# Antibody replacements against a Clostridia DUF3870 domain-containing protein

A helical glutamate, surrounded by other acidic side chains, marks this site on the DUF3870 domain-containing protein from Clostridia. The binder is an antibody Fv, numbered sequentially along each chain. Every structure and binding effect here is computed, not measured.

Target sequence: MGKVHDLTGVQILNYDKNTIYVTGLAKTSKTDPISDIFSTFFVGVMVNSTDNKIIDFTCNTVSQKTSSFIESIIVGYNLLEDMDEIVSQIERRFLGTAQKALIVALKDAQNKYKMFKESGISS

Starting antibody: VH: EVQLVQSGAEVKKPGESLKISCKGSGYTSTIHRIGWVRQMPGKGLEWMGLIRFSDGKTEYSPSFQGQVTISADKSITTAYLQWSSLKASDTAMYYCARGIFSPHEDDQSWGQGTLVTVSS VL: DIVMTQTPLSSPVTLGQPASISCRSSQSLLLRFGRYQLSWLQQRPGQPPRLLIYEASNRASGVPDRFSGSGAGTDFTLKISRVEAEDVGVYYCMQNLHSPRTFGGGTKVEIK

In silico complex, binder last:
């Protein structure tokens, strides 16, 4: 999978047909509806369905560098089998208030991907 | 920093059993998997398999499936490689390693090796 | 199984001269654009293996800058710009993308 440029010079990212985009969410532990509105953390994880390896990542953050850094430390791990190592990398290298939310969101993505694989719909 | 220390050299006869060990020390919370590698005398490296400490799940190379048993004791961060009946062809150096199957392989650590000699 | 083919089998070199080792995989080692799951290991005589290069081109901590890795797809190269006496040993490539993980057959570097 590589990046290509069209006739306008705009970079177009092409993903292999076996790529699955799976999302995960983490909400605050508060049950106050107003707090819940402002505290949802979202991740998008792109996975090669033939080997379950993470090949790309995005999240709802104000800094693209934050999303790119998280991508750099989790790409290559198996989303189904390697959550223990993924969590370890995040705990050691991604410090701050969003750390736990990121871990929860990634586990949510894992669960959704697991359900996808168990439904018999796979590439 | 992580160190892997293996049990000492073994001299055995065909048909005997053997269990060798690989103990992690240092920042052992970063040891998630231990893999085993065989090197026969004068030959290259061969991946044998690995074990995940979190749940004890093993993965074996097809060449070693059923030939050896990989196990672990999470409480002391120790992995084991075991034969129920040794053959002369099991004579080799056996290394344990961590990080060998991680995308971030710059964290690799290797044990010092355990020489197993099987002869009549 | 992914076959990893190394050439040459033996590389006698004069001190201070370059050495170049090739590794070819039977399938692409591409994880995604620009990232390949190919490592190079050094094994000095009587010692365990040591990581030199990960993800095809990244030097591991403590590895001198005379070692460099390059390549893409199925073809990878380890270069030593100026061979020193301490570089004597056997060098292995290893792929970590496909199950089971596999090593190349090794390349012996020796001083002539």
């Amino acid at each position: 999978m590589g990046k290509v440029h069209d006739l306008t010079g705009v970079q177009i990212l092409n993903y292999d047909k076996n790529t699955i985009y799976v999302t995960g969410l983490a909400k605050t532990s508060k049950t106050d509806p107003i707090s819940d509105i402002f505290s949802t953390f979202f991740v998008g994880v792109m996975v090669n369905s033939t080997d379950n390896k993470i090949i790309d990542f995005t999240c709802n953050t104000v800094s693209q560098k934050t999303s790119s850094f998280i991508e750099s430390i989790i790409v290559g791990y198996n989303l189904l089998e390697d959550m223990d190592e993924i969590v370890s990398q995040i705990e050691r290298r991604f410090l701050g208030t969003a750390q736990k939310a990121l871990i929860v969101a990634l586990k949510d993505a894992q669960n959704k991907y697991k359900m996808f694989k168990e439904s018999g719909i796979s590439s | 920093e992580v160190q892997l220390v293996q049990s000492g050299a073994e001299v055995k006869k065909p048909g005997e059993s053997l269990k060798i060990s690989c103990k992690g020390s240092g920042y052992t919370s970063t040891i998630h998997r231990i893999g085993w590698v065989r090197q026969m005398p004068g030959k290259g490296l061969e991946w044998m398999g690995l074990i995940r400490f979190s749940d004890g799940k093993t993965e074996y190379s097809p060449s070693f499936q059923g030939q050896v048993t990989i196990s672990a004791d999470k409480s002391i961060t120790t992995a084991y490689l075991q034969w129920s009946s040794l053959k002369a062809s099991d004579t080799a150096m056996y290394y344990c390693a961590r990080g060998i199957f991680s995308p971030h392989e710059d964290d690799q650590s290797w044990g010092q090796g355990t020489l197993v000699t099987v002869s009549s | 199984d992914i076959v990893m083919t190394q050439t040459p089998l033996s590389s006698p070199v004069t001190l201070g001269q370059p050495a170049s080792i090739s590794c070819r995989s039977s399938q692409s080692l591409l994880l995604r654009f620009g990232r390949y799951q190919l490592s190079w290991l050094q094994q000095r005589p009587g010692q365990p293996p040591r990581l030199l290069i990960y993800e095809a081109s990244n030097r591991a901590s403590g590895v001198p800058d005379r070692f460099s890795g390059s390549g893409a797809g199925t073809d990878f190269t380890l270069k030593i710009s100026r061979v020193e006496a301490e570089d004597v040993g056997v060098y292995y490539c290893m792929q970590n993308l496909h199950s089971p993980r596999t090593f190349g057959g090794g390349t012996k570097v020796e001083i002539k």

That glutamate is target Glu85. At the start, heavy-chain Arg33 forms salt bridges with it and its neighbours Asp82 and Asp84. Heavy-chain Pro103 and His104 rest against target Tyr77, while light-chain Arg32 pairs with target Asp56 and Glu71. Each mutant is compared with the parent sequence, the best design so far.

## Mutant 1

What does light-chain F33R do?

It ranks about level with the parent sequence, which is kept. Phe33 only grazes target Lys3, whereas arginine lies against target Gln11 and Leu13. Elsewhere, light-chain Arg35 gains a hydrogen bond to the target backbone and heavy-chain Arg52 loses one.

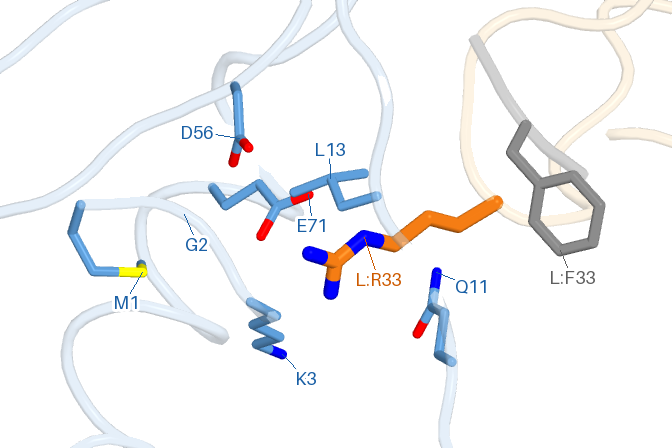
Light-chain F33R, with the old side chain gray, the new one orange and target residues, including Lys3, Gln11 and Leu13, blue. Only one of the repeated predictions is pictured each time, with dashes for its possible hydrogen bonds; some don't hold up in repeat predictions, and the text doesn't count them.

## Mutant 2

How do heavy-chain H32D and D55N fare together?

The mutant is predicted to bind more tightly and becomes the parent sequence. Asp55 has no stable contact, but Asn55 hydrogen-bonds to the backbone of target Glu81. Asp32 loses histidine's hydrogen bond to target Ser88 and puts negative charge beside Glu85. Removing the acid at position 55 may outweigh that cost, though neither replacement is isolated.

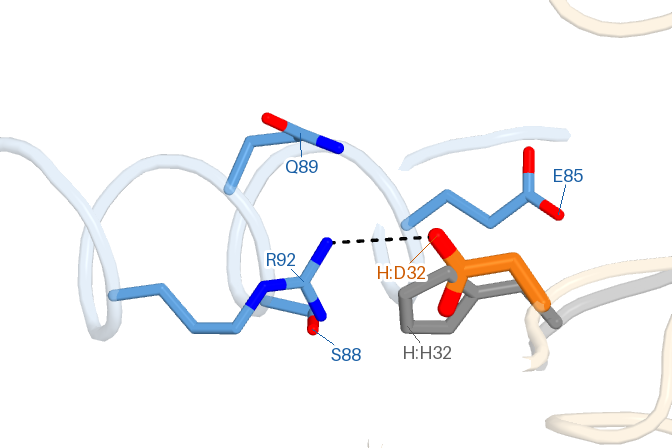
Heavy-chain H32D near target Glu85 and Ser88, with the old binder overlaid on the new pose.

## Mutant 3

What follows from heavy-chain N55H with light-chain R32E?

This mutant ranks far worse and is dropped. In the parent sequence, Asn55 bonds to the backbone of target Glu81, and Arg32 forms a salt bridge with target Glu71. Reversing that charge could cause repulsion, but the mutant cannot be placed reliably, so its contacts are unknown.

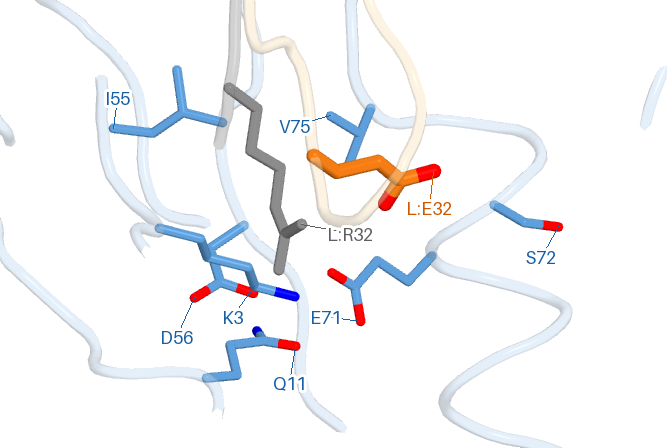
Light-chain R32E with target Asp56, Glu71 and Val75.

## Mutant 4

How does heavy-chain D32Y affect the interaction?

The modelled interaction gets stronger, and Tyr32 is carried forward. Where aspartate sits close to the like charge of target Glu85, tyrosine lies across Asp84, Glu85 and Ser88 and hydrogen-bonds to that serine. Relief of repulsion and broader packing probably both contribute.

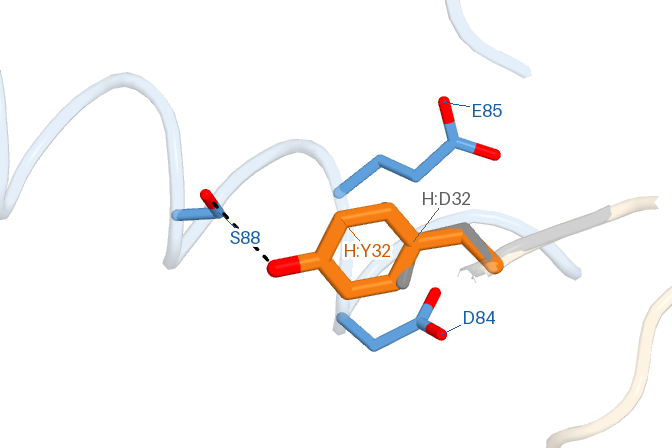
Heavy-chain D32Y near target Asp84, Glu85 and Ser88, with the old binder overlaid on the new pose.

## Mutant 5

Where does heavy-chain Y32H plus light-chain F33R rank?

It scores above the parent sequence and takes its place. His32 trades tyrosine's hydrogen bond to target Ser88 for one to Asp84, still touching Glu85. Light-chain Arg33 replaces an unengaged phenylalanine and forms a salt bridge with target Glu71. That bridge, absent in mutant 1, may explain the gain, but the histidine could share the credit.

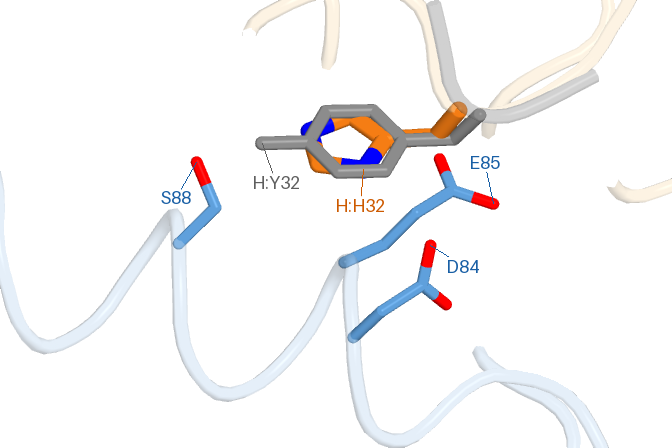
Heavy-chain Y32H beside target Asp84, Glu85 and Ser88.

## Mutant 6

What happens with heavy-chain R52S and light-chain R33Q?

Predicted binding is far weaker, so the parent sequence stays. Ser52 has no lasting contact, whereas Arg52 pairs with target Asp82 and leans on Glu81. Gln33 touches target Leu13 instead of bridging to Glu71. Losing positive charge at both acidic patches is a likely cause.

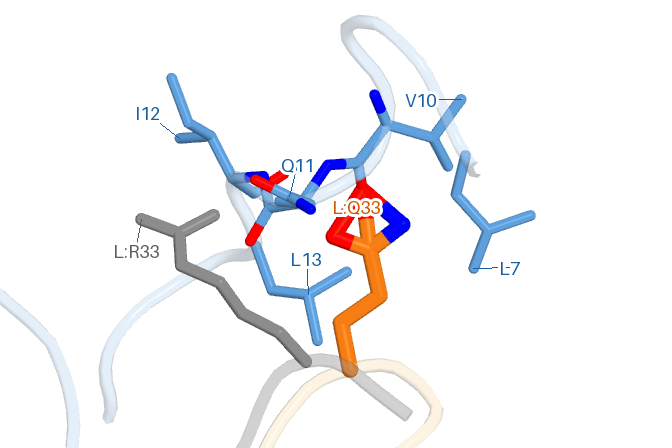
Light-chain R33Q near target Gln11 and Leu13, with the old binder overlaid on the new pose.

## Mutant 7

How does heavy-chain S54H with light-chain R33N compare?

It scores far below the parent sequence and is set aside. His54 still touches target Asp84 but lacks serine's hydrogen bond. Asn33 rests on target Val75, and target Glu71 loses its salt bridges to both light-chain positions 32 and 33, which plausibly accounts for much of the drop.

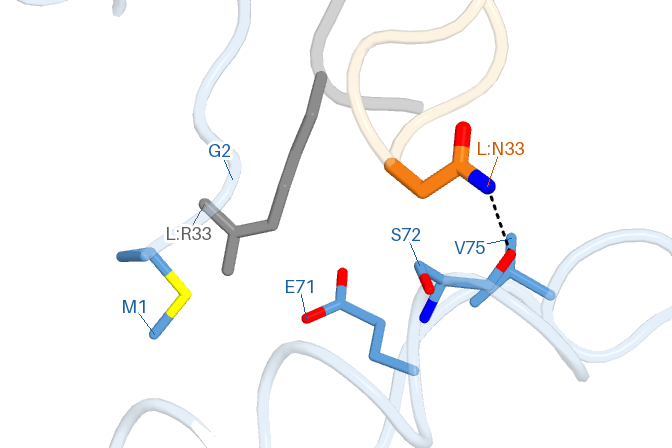
Light-chain R33N with target Glu71, Ser72 and Val75.

## Mutant 8

What is the effect of heavy-chain R33E and light-chain R32K?

The pair is predicted to impair binding and is not kept. Lys32 preserves arginine's salt bridges to target Asp56 and Glu71. Glu33, however, faces target Asp82 and Glu85 with a like charge where arginine pairs with them, making the reversal the likelier cause.

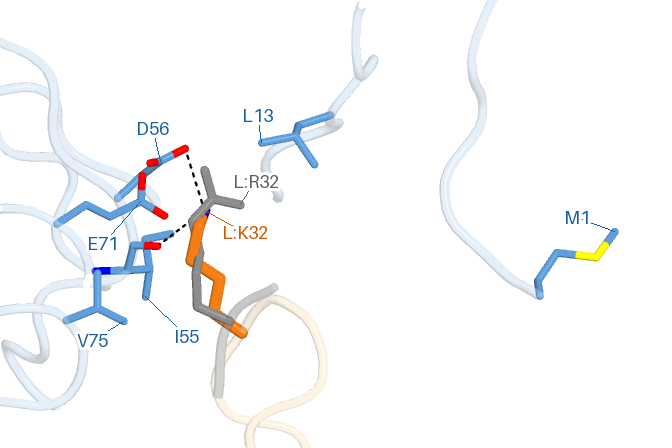
Light-chain R32K with target Asp56, Glu71 and Val75.

## Mutant 9

Do heavy-chain S102H and P103N change the ranking?

The mutant ranks far worse and is discarded. His102 keeps serine's hydrogen bond to target Glu85. Asn103 still meets target Gly76 but loses proline's contact with Tyr77. Proline may both fit that aromatic ring and stiffen the loop, although the bulkier histidine could also matter.

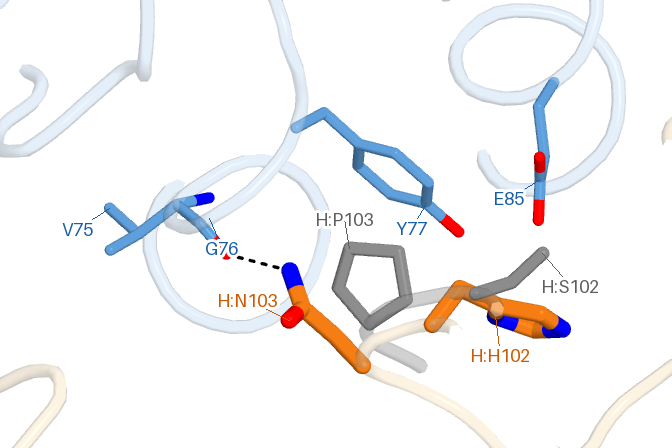
Heavy-chain P103N and S102H with target Gly76, Tyr77 and Glu85.

## Mutant 10

What comes of light-chain L31G?

This design is predicted to bind more weakly, so leucine stays. Leu31 sits against target Val75, while glycine has no side chain to offer. The loss of hydrophobic contact, perhaps with added loop flexibility, is a reasonable explanation.

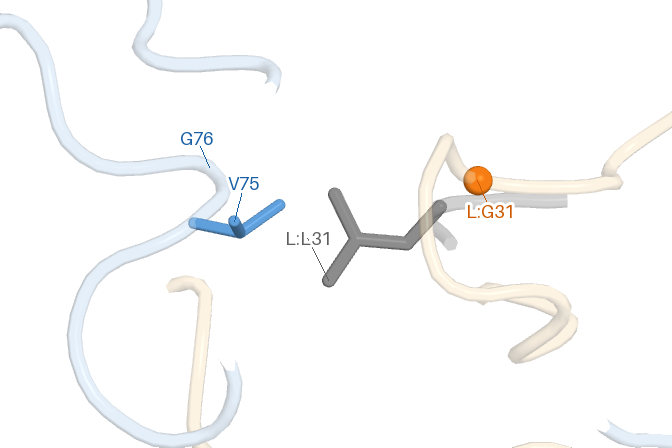
Light-chain L31G beside target Val75 and Gly76.

## Mutant 11

How do heavy-chain S54G and light-chain L97K score?

They score about the same as the parent sequence, which is retained. Gly54 gives up serine's hydrogen bond and scarcely reaches target Asp84, suggesting that this bond is dispensable. Lys97, like leucine, bonds to target Lys53 through its own backbone, a contact that needs no particular side chain.

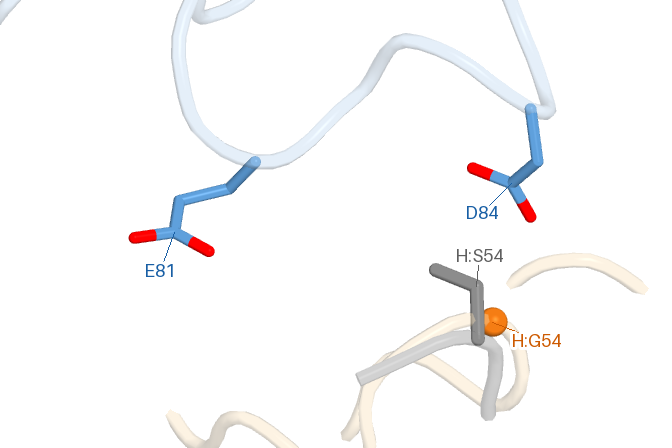
Heavy-chain S54G near target Glu81 and Asp84.

## Mutant 12

What results from heavy-chain H32V and S54H?

The modelled interaction gets weaker, and neither is adopted. Val32 loses histidine's hydrogen bond to target Asp84 and its contact with Glu85. His54 touches both acids but lacks serine's bond to Asp84. Since mutant 11 tolerates losing that bond, the cost may lie at position 32 or in the added bulk at 54.

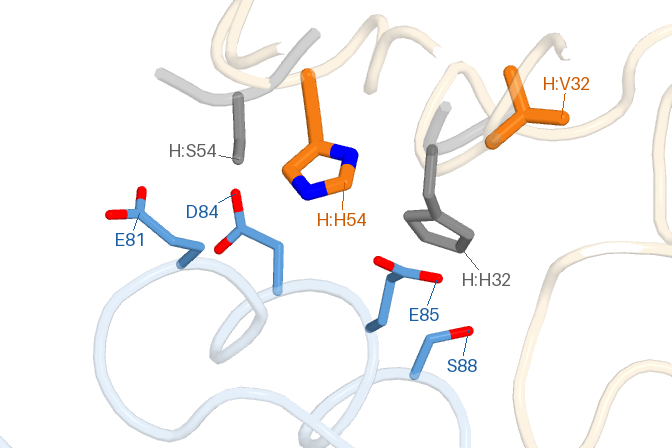
Heavy-chain S54H and H32V with target Glu81, Asp84 and Glu85.

## Mutant 13

Where do heavy-chain H32N and N55R leave the design?

It ranks worse, leaving the parent sequence in place. Asn32 touches target Glu85 but no longer bonds to Asp84. Arg55 exchanges asparagine's hydrogen bonds to target Glu81 for a salt bridge, yet also approaches target Lys114. That like charge may offset the attraction.

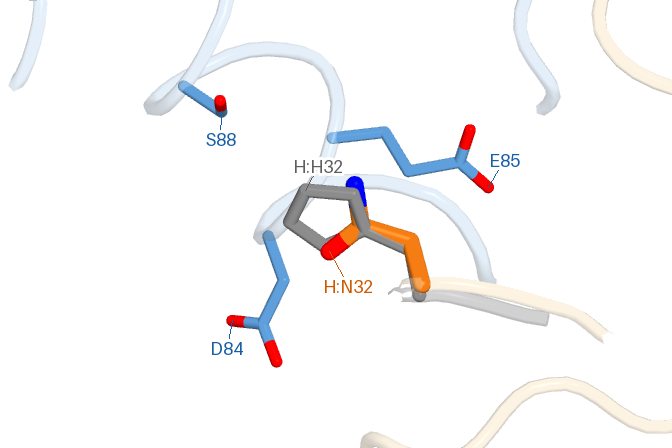
Heavy-chain H32N near target Asp84, Glu85 and Ser88.

## Mutant 14

What do heavy-chain R33Y and S102N do together?

They are predicted to impair binding and are dropped. Tyr33 touches and hydrogen-bonds to target Asp82, but cannot reproduce arginine's salt bridges to Asp82 and Glu85. Asn102 loses serine's hydrogen bond to target Glu85, so both replacements may contribute by withdrawing from that glutamate.

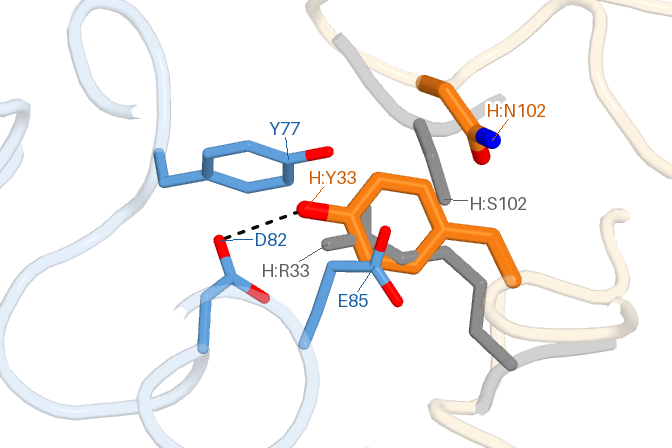
Heavy-chain R33Y and S102N with target Tyr77, Asp82 and Glu85.

## Mutant 15

How does heavy-chain R33S fare alongside light-chain R35H?

The mutant scores below the parent sequence and goes no further. Neither new side chain holds a stable contact. The salt bridges from heavy-chain Arg33 to target Asp82 and Glu85 disappear, as does the bond from light-chain Arg35 to the backbone of target Ser72. The shorter residues probably lack the reach and charge.

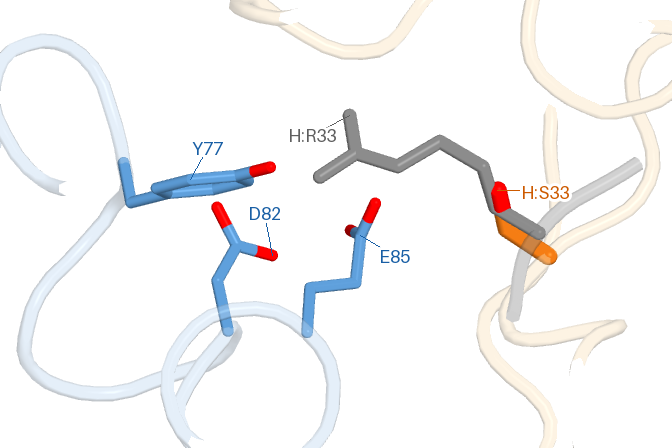
Heavy-chain R33S with target Tyr77, Asp82 and Glu85.

## Mutant 16

What about heavy-chain H32Q on its own?

It is predicted to bind more weakly, and histidine is kept. Gln32 maintains contact with target Glu85 but loses the hydrogen bond to Asp84, while heavy-chain Asn55 and Ser102 lose bonds to target Glu81 and Glu85, respectively. The histidine ring may organize this polar network better than a flexible amide.

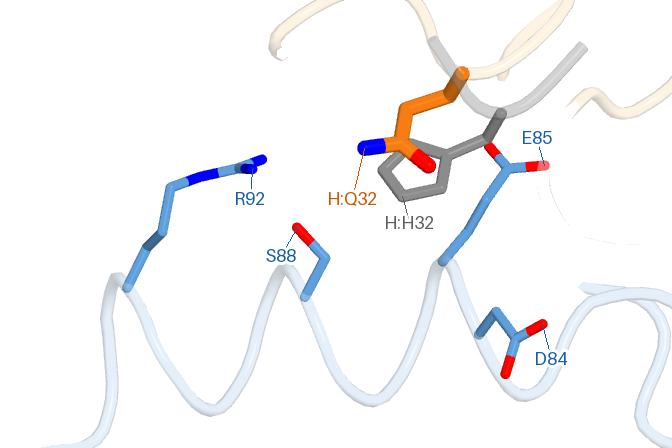
Heavy-chain H32Q with target Asp84, Glu85, Ser88 and Arg92.

## Mutant 17

How does the design respond to heavy-chain S54D and P103Q?

The modelled interaction gets much weaker, and the pair is rejected. Asp54 replaces a hydrogen bond to target Asp84 with a like charge. Gln103 keeps proline's contacts with target Gly76 and Tyr77, but heavy-chain His104 loses its bond to the backbone of target Val75. Repulsion, a looser loop or both could be responsible.

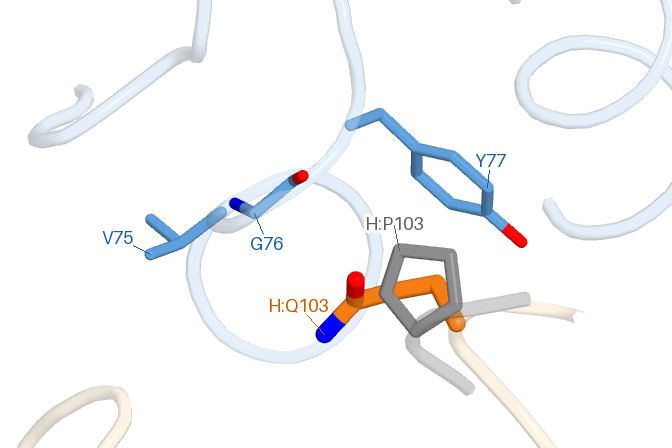
Heavy-chain P103Q beside target Val75, Gly76 and Tyr77.

## What the target wants from a binder

Mutant 5 is the best design overall and ranks far better than the start, with a confidently predicted interface. Its net replacements are heavy-chain D55N and light-chain F33R, since heavy-chain position 32 returns to histidine.

Final antibody: VH: EVQLVQSGAEVKKPGESLKISCKGSGYTSTIHRIGWVRQMPGKGLEWMGLIRFSNGKTEYSPSFQGQVTISADKSITTAYLQWSSLKASDTAMYYCARGIFSPHEDDQSWGQGTLVTVSS VL: DIVMTQTPLSSPVTLGQPASISCRSSQSLLLRRGRYQLSWLQQRPGQPPRLLIYEASNRASGVPDRFSGSGAGTDFTLKISRVEAEDVGVYYCMQNLHSPRTFGGGTKVEIK

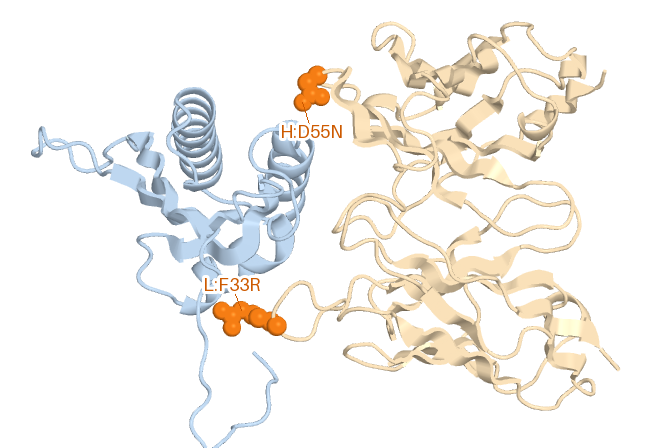
The whole final complex, with the target pale blue, the binder pale orange and side chains that differ from the start as orange spheres.

The predictions favor positive side chains at both acidic patches: heavy-chain Arg33 and Arg52 at the patch holding target Asp82 and Glu85, and light-chain Arg32 and Arg33 at the one holding target Asp56 and Glu71. Around them, they favor hydrogen-bonding residues, notably heavy-chain His32 for target Asp84 and heavy-chain Asn55 for target Glu81. Nonpolar residues suit the stretch from target Val75 to Tyr77, covered by light-chain Leu31 and heavy-chain Pro103.

Much of this evidence comes from paired replacements, so individual roles remain inferences. On that basis, the predictions favor avoiding acids opposite the target's acids, neutral substitutes for the bridging arginines, bulky residues at heavy-chain positions 54 and 55, and the loss of light-chain Leu31 or heavy-chain Pro103.